Scientist: The target is an Acetobacter host attachment protein: MPNSFDGQVIYIVADGGKARILQHKDGHMHEVSHFAAAEIAGSSDNGRGDFSVADHHKQEFGKRVATWMNDQLHGGSKPDGFVLAAPAKVLHVIREHLAKPTQAKLIKSIDKDLINIPVADLVSHFDIPETGWKTA

The starting minibinder is: GPLTAEELRRERDRLLLEVLERLARDPRLSPKVREFGRKYARTLNDPEVYFVFEALERNPEVARWLKEMPGYEERRRRIEEAYRRLGYIQ

Computed backbone of the complex, before any changes:
Amino acid sequence: MPNSFDGQVIYIVADGGKARILQHKDGHMHEVSHFAAAEIAGSSDNGRGDFSVADHHKQEFGKRVATWMNDQLHGGSKPDGFVLAAPAKVLHVIREHLAKPTQAKLIKSIDKDLINIPVADLVSHFDIPETGWKTA
Amino acid sequence: GPLTAEELRRERDRLLLEVLERLARDPRLSPKVREFGRKYARTLNDPEVYFVFEALERNPEVARWLKEMPGYEERRRRIEEAYRRLGYIQ
Repeated sequence: MPNSFDGQVIYIVADGGKARILQHKDGHMHEVSHFAAAEIAGSSDNGRGDFSVADHHKQEFGKRVATWMNDQLHGGSKPDGFVLAAPAKVLHVIREHLAKPTQAKLIKSIDKDLINIPVADLVSHFDIPETGWKTA
Repeated sequence: GPLTAEELRRERDRLLLEVLERLARDPRLSPKVREFGRKYARTLNDPEVYFVFEALERNPEVARWLKEMPGYEERRRRIEEAYRRLGYIQ
């Protein structure tokens, strides 16, 4: 049974407006990409802030993170799994919008806001097994 | 025929770049829309593509402008159908 470790598992740290994409290799975490919500000033809402508008933006961001994760399963180098850390509301939205094959590859969900944790300190938050993750 | 995943990525990226370049150069559009076009036409990366389409279509000025772009609606519909067929969105 193959263990998936170092470069075959995608680590995602997200909040309601930013995401960091990372890989773990040889005991070290490496950030390979990051992105944030895109917006043109004066888009829908006209900058009038209320609570329902802010929640809608967080829901839309979470849906796009999920869409990106779903797309990763159609590339030439498919991940063996995902590890996802996000605050509860964002985590729920992402998980709700994962396709079934992507849900099957979600190894671990961590209900924590880790977006500002330095890369060097992130590895301990994931509790990565020394033998690697066991994936299908 | 339906787009493969590889064809989807190429057509998605090509359409988005065509839109962003046109936005950047159209004097009828507001300065902020042109600035957005310039920014993302030069530095678009794969994760951002999922947010840039949404931002463009959510902006009322750009949404109206896109209705006038020849072929945009048909190409965007084809991409979205491929997303659903491939399971990227529900």

Where do they meet?

Colleague: Along a target helix bearing Arg64, Thr67, Trp68 and Asp71, and the strand and loop from Phe35 to Ser44. The structures here are predicted, and every binding outcome is computed from their interfaces, not measured.

Scientist: Take asparagine in place of the binder's Asp46 and isoleucine in place of Pro47. Asp46 has no steady partner, while Pro47 rests on target Phe35 and Trp68. Does this compromise recognition?

Colleague: Yes, predicted recognition suffers, and no reliable pose emerges. Losing proline's rigidity might unsettle this loop in its present surroundings.

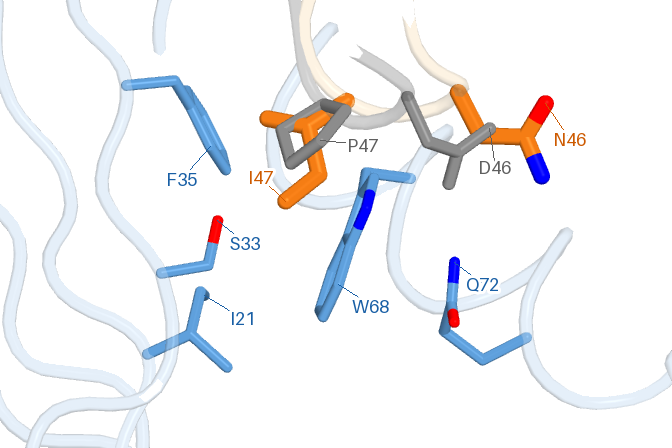
Isoleucine at 47 and asparagine at 46 near target Phe35 and Trp68, with old side chains gray, new ones orange and target residues blue. Only one of the repeated predictions is pictured each time, with dashes for its possible hydrogen bonds; only those that persist from model to model count as bonds in the text.

Scientist: Would you expect leucine in place of Arg58, serine in place of Asn59 and asparagine in place of Pro60 to destabilise the complex? The originals touch target Ser44, Ile40 and, faintly, Gly42 and Ser44, respectively.

Colleague: Yes, it is likely destabilised. The pose is uncertain, leaving the cause open.

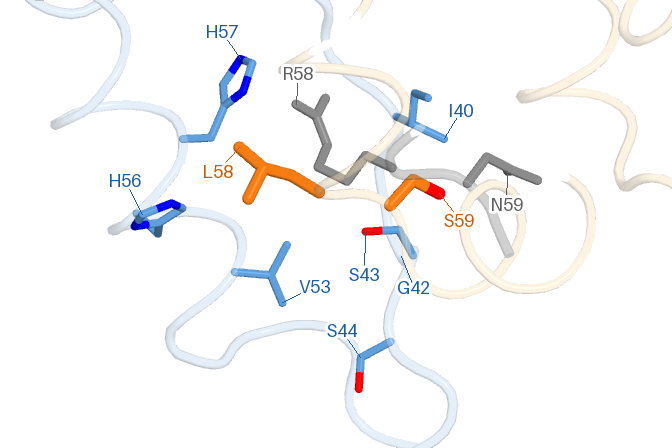
Leucine at 58 and serine at 59 near target Ile40 and Ser44.

Scientist: Binder Ala5 grazes target His74, Phe51 packs against Arg64, and Glu54 salt-bridges Arg64 near Glu60. Verdict on valine, arginine and aspartate in their respective places?

Colleague: Predicted detrimental, with no dependable pose. Arginine at 51 may repel the target's Arg64.

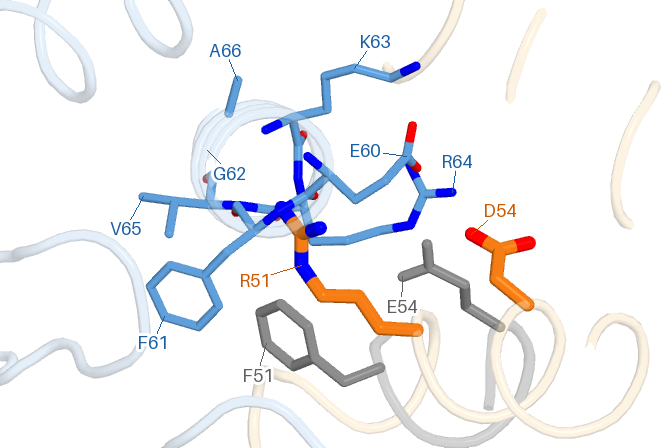
Arginine at 51 and aspartate at 54, overlaid on the reference pose near target Glu60 and Arg64.

Scientist: I'm curious whether tryptophan in place of Tyr40 and phenylalanine in place of Val62 are predicted to hold the target more firmly. Tyr40 covers target Ala38, and Val62 brushes Ile40.

Colleague: No, less firmly in the prediction. The pose is unresolved, though the larger rings could crowd that loop.

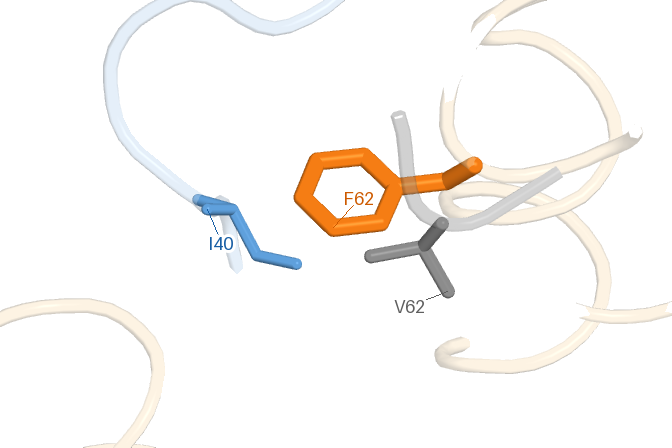
Phenylalanine at 62, overlaid on the reference pose beside target Ile40.

Scientist: Are glutamate in place of Phe36, glutamine in place of Glu48 and isoleucine in place of Glu54 likely to make the binder stickier? Phe36 covers target Ala38, Glu39 and Ile40, Glu48 skims Phe35, and Glu54 pairs with Arg64.

Colleague: No, likely less sticky, with no convincing pose. Losing both aromatic packing and a salt bridge is a plausible cause.

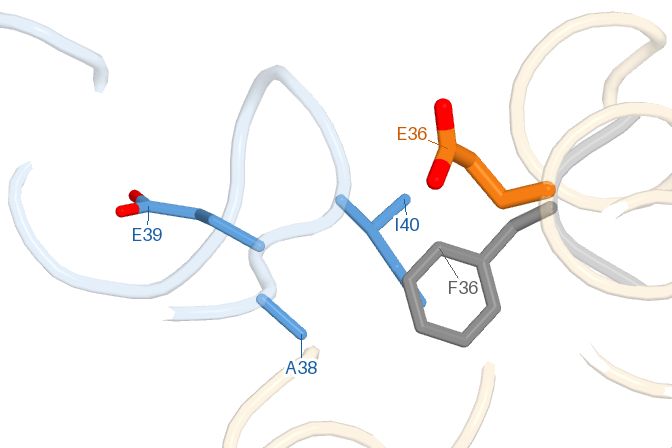
Glutamate at 36, overlaid on the reference pose beside target Ala38, Glu39 and Ile40.

Scientist: Binder Arg9 and Tyr50 hydrogen-bond to target Asp71, Phe51 meets Arg64, and Leu86's backbone bonds to His74. Do tyrosine at 9, phenylalanine at 50 and 86, and lysine at 51 compromise recognition?

Colleague: Yes, modelled recognition is compromised, and the placement is unreliable. Asp71 would lose a positive partner and Tyr50's hydroxyl, which may matter.

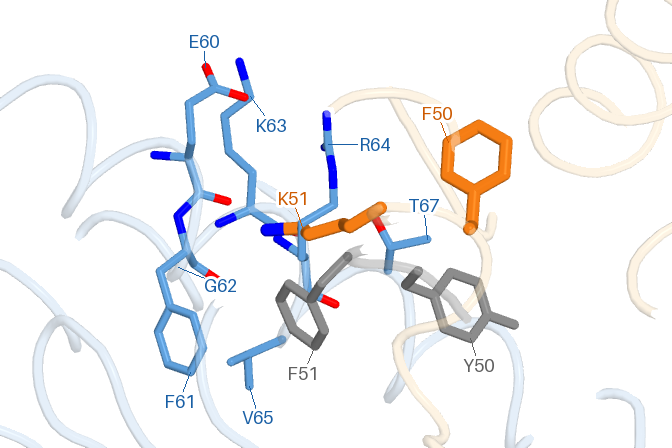
Lysine at 51 and phenylalanine at 50, overlaid on the reference pose near target Arg64 and Thr67.

Scientist: Would methionine in place of both Arg12 and Ile89, with alanine in place of Gly37, destabilise the complex? Only Ile89 has a steady contact, with target Thr67.

Colleague: Yes, that is the prediction. No trustworthy pose results, and the contacts don't explain why.

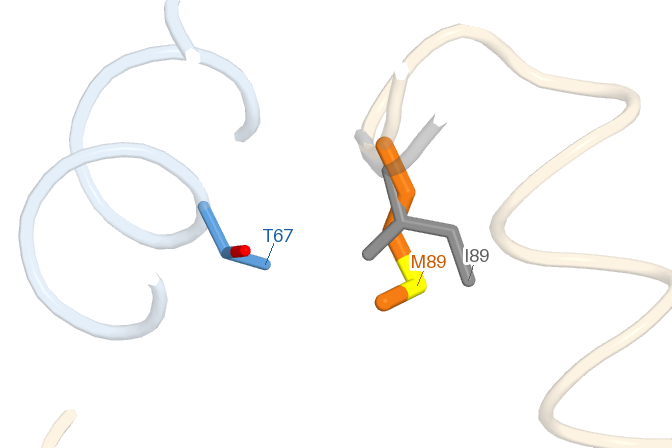
Methionine at 89 beside target Thr67.

Scientist: Verdict on tyrosine in place of Arg9, histidine in place of Tyr50, asparagine in place of Phe51 and lysine in place of Gln90? The first three grip the target helix, and Gln90 bonds to Glu96's backbone.

Colleague: Computed to be detrimental, without a settled pose. Disturbing the partners of Asp71 may again contribute.

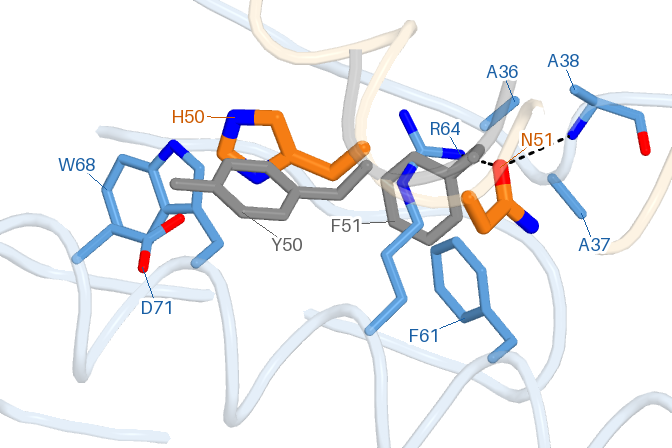
Asparagine at 51 and histidine at 50 near target Arg64, Trp68 and Asp71.

Scientist: With leucine in place of Arg12, aspartate in place of Glu54, serine in place of Arg58 and phenylalanine in place of Tyr88, is the variant predicted to bind more firmly? Arg12 lacks a steady partner, Glu54 meets target Arg64, Arg58 meets Ser44, and Tyr88 touches Asn70, Asp71 and His74.

Colleague: No, less firmly by prediction. The pose is doubtful, so no single mutation can be blamed.

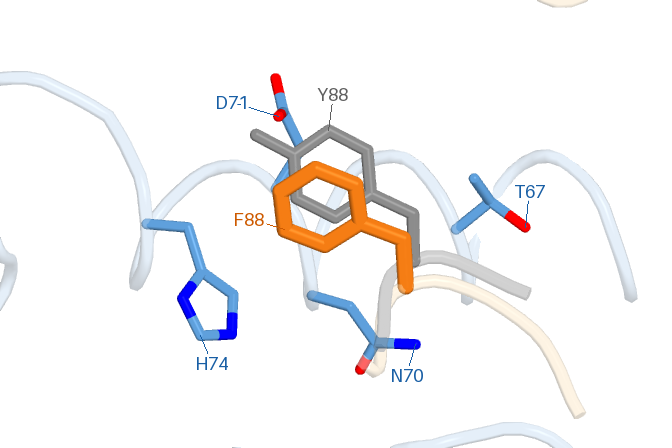
Phenylalanine at 88 near target Asn70, Asp71 and His74.

Scientist: Binder Arg9 and Tyr88 bond to target Asp71, Lys32 leans on Ala41, and Val62 grazes Ile40. Are tyrosine at 9 and 62, phenylalanine at 32 and valine at 88 expected to make it stickier?

Colleague: No, likely less sticky, and it finds no credible pose. Valine may be too small to replace Tyr88's ring, and Arg9's charge is gone too.

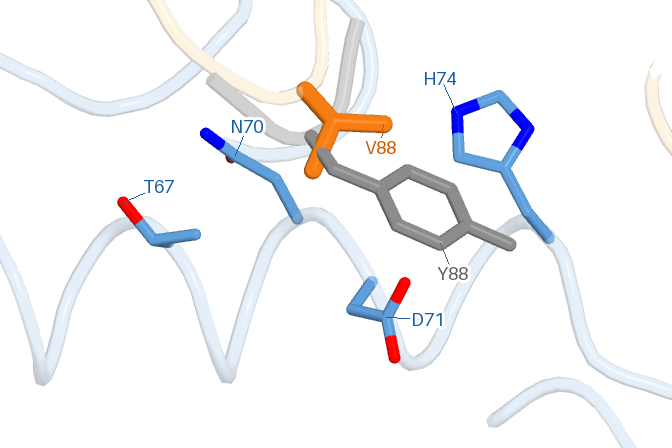
Valine at 88 near target Asn70, Asp71 and His74.

Scientist: Do glutamine in place of Arg9, leucine in place of Tyr40 and arginine in place of Glu54 compromise recognition? The originals contact target Asp71, Ala38 and Arg64, respectively.

Colleague: Yes, predicted recognition declines, with no clear pose. Both salt bridges would be lost, and arginine at 54 could repel Arg64.

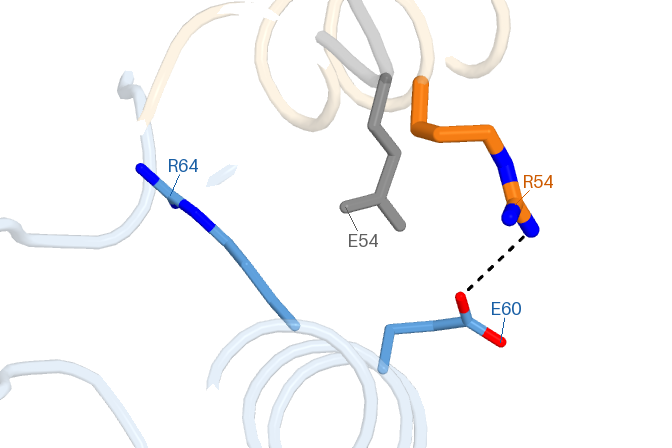
Arginine at 54 near target Glu60 and Arg64.

Scientist: Take asparagine in place of Asp46, isoleucine in place of Pro47, serine in place of Phe51 and aspartate in place of Asn59. Asp46 has no steady contact, Pro47 meets target Phe35 and Trp68, Phe51 meets Arg64, and Asn59 meets Ile40. Would you expect a destabilised complex?

Colleague: No, it is likely stabilised greatly, and this variant becomes the reference. Asn46 and Ile47 lightly touch target Phe35 and Ala36, while Ser51 and Asp59 keep their predecessors' partners. Binder Tyr50 and Glu54 now pack against Arg64, and Lys32 against Ile40. The mutations at 46 and 47 fare worse on their own, so Ser51, Asp59 or both make the difference. Perhaps the small serine lets its helix settle closer.

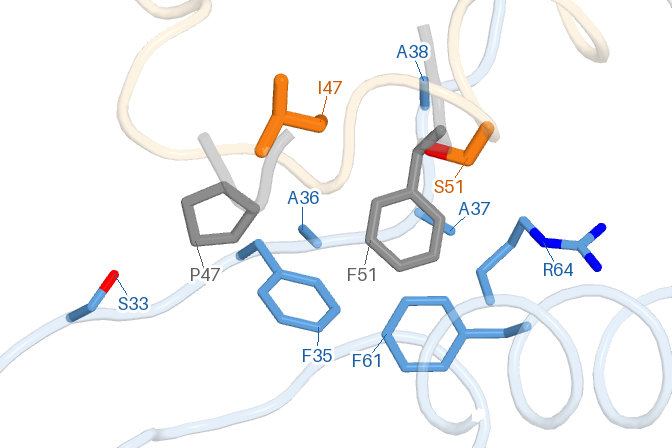
Serine at 51 and isoleucine at 47 near target Phe35, Ala36 and Arg64.

Scientist: Verdict on alanine in place of Leu16, proline in place of Val49 and aspartate in place of Glu54? Only Glu54 has steady contacts, packing and pairing with target Arg64 near Glu60.

Colleague: Predicted strongly beneficial, so all three carry forward. Asp54 keeps the salt bridge, and Ala16 and Pro49 make no steady contact. Binder Arg58 gains a salt bridge to target Glu60, and Asn46 packs against His34. Proline may steady the start of its helix. Aspartate at 54 also appears in poorer variants, so it can't take the credit alone.

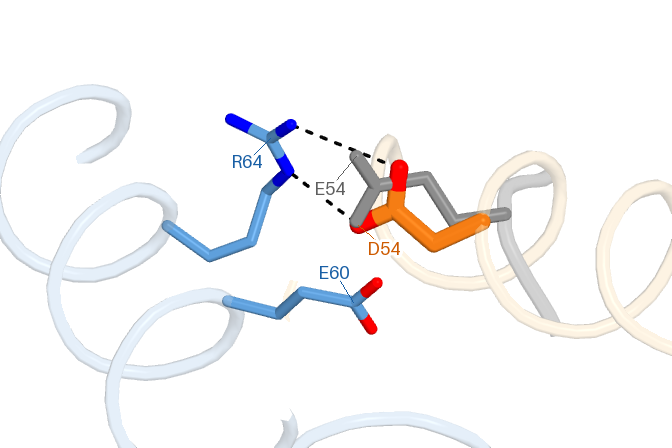
Aspartate at 54 near target Glu60 and Arg64.

Scientist: I'm curious whether a variant with proline in place of Ile47, glutamate in place of Asp54 and asparagine in place of Asp59 is predicted to bind more firmly than this reference. The current residues contact target Ala38, Arg64 and Ile40, respectively.

Colleague: No, far less firmly in the model. All three keep those partners, and binder Ala5 and Arg12 gain target His74 and Asp71. However, Lys32 loses Ile40 and Asn46 loses His34. I'd infer a poorer fit along the target's strand and loop.

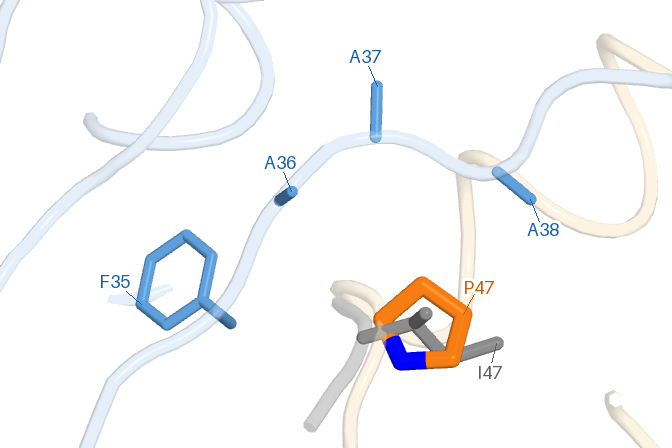
Proline at 47 beside target Phe35 through Ala38.

Scientist: Are arginine in place of Asp13 and glutamate in place of Asp59 likely to make it stickier? Asp13 has no steady partner, and Asp59 lies against target Ile40.

Colleague: Yes, likely stickier, making this the reference. Glu59 stays on Ile40, and Arg13 makes no steady contact. Binder Arg12 gains a salt bridge to target Asp71, Tyr40 bonds to Glu39's backbone, and Ile47 packs against Ala36. A more positive first helix may suit Asp71, though neither mutation is tested alone.

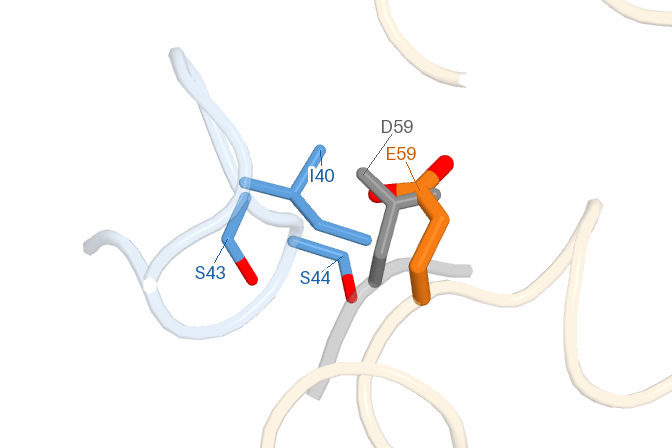
Glutamate at 59 near target Ile40, Ser43 and Ser44.

Scientist: Do methionine in place of Arg9 and histidine in place of Arg58 compromise recognition? These arginines salt-bridge target Asp71 and Glu60, respectively.

Colleague: Yes, predicted recognition falls sharply. Met9 only brushes Asp71, and His58 only brushes target His56. Binder Tyr83 also loses Thr67, while Gly87 and Tyr88 lose their backbone bonds to Asn70. The salt bridges probably help hold the whole binder in position.

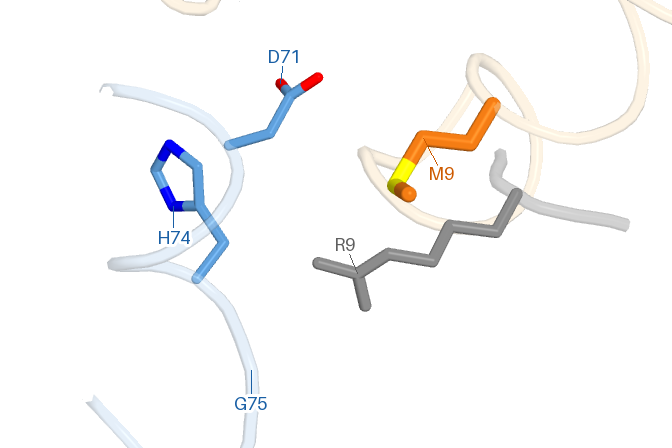
Methionine at 9 near target Asp71 and His74.

Scientist: Which design comes out best?

Colleague: The reference carrying Arg13 and Glu59, along with Ala16, Asn46, Ile47, Pro49, Ser51 and Asp54. It is predicted to bind far better than the start, with a confidently modelled interface: GPLTAEELRRERRRLALEVLERLARDPRLSPKVREFGRKYARTLNNIEPYSVFDALEREPEVARWLKEMPGYEERRRRIEEAYRRLGYIQ

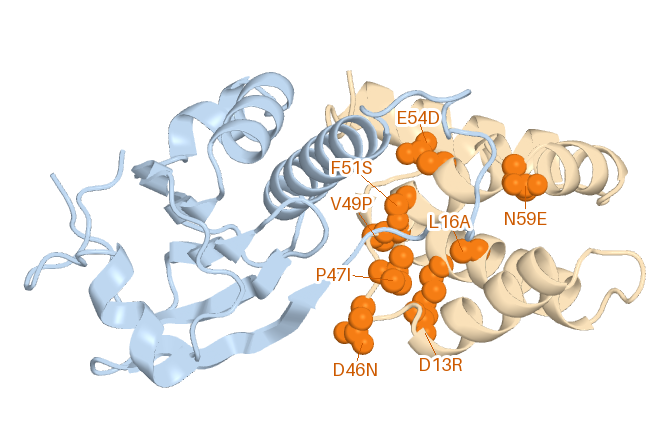
The final complex, with the target pale blue, the binder pale orange and side chains differing from the start as orange spheres.

Scientist: What does this target want from a binder?

Colleague: The predictions favor matched charges: arginines at 9 and 12 for target Asp71, arginine at 58 for Glu60, and an acid at 54 for Arg64. They favor aromatics at 36 and 40 over target Ala38 to Ile40, and Tyr88 against Asn70, Asp71 and His74. The best design also puts a small serine at 51 and an acid at 59, while the backbone at 46 and 48 bonds to target Ala36.

They disfavor variants that remove Arg9 or Arg58, put positive charge at 51 or 54, or strip away those rings. Since the mutations come in groups, each preference is an inference, and a residue's value can depend on its neighbours.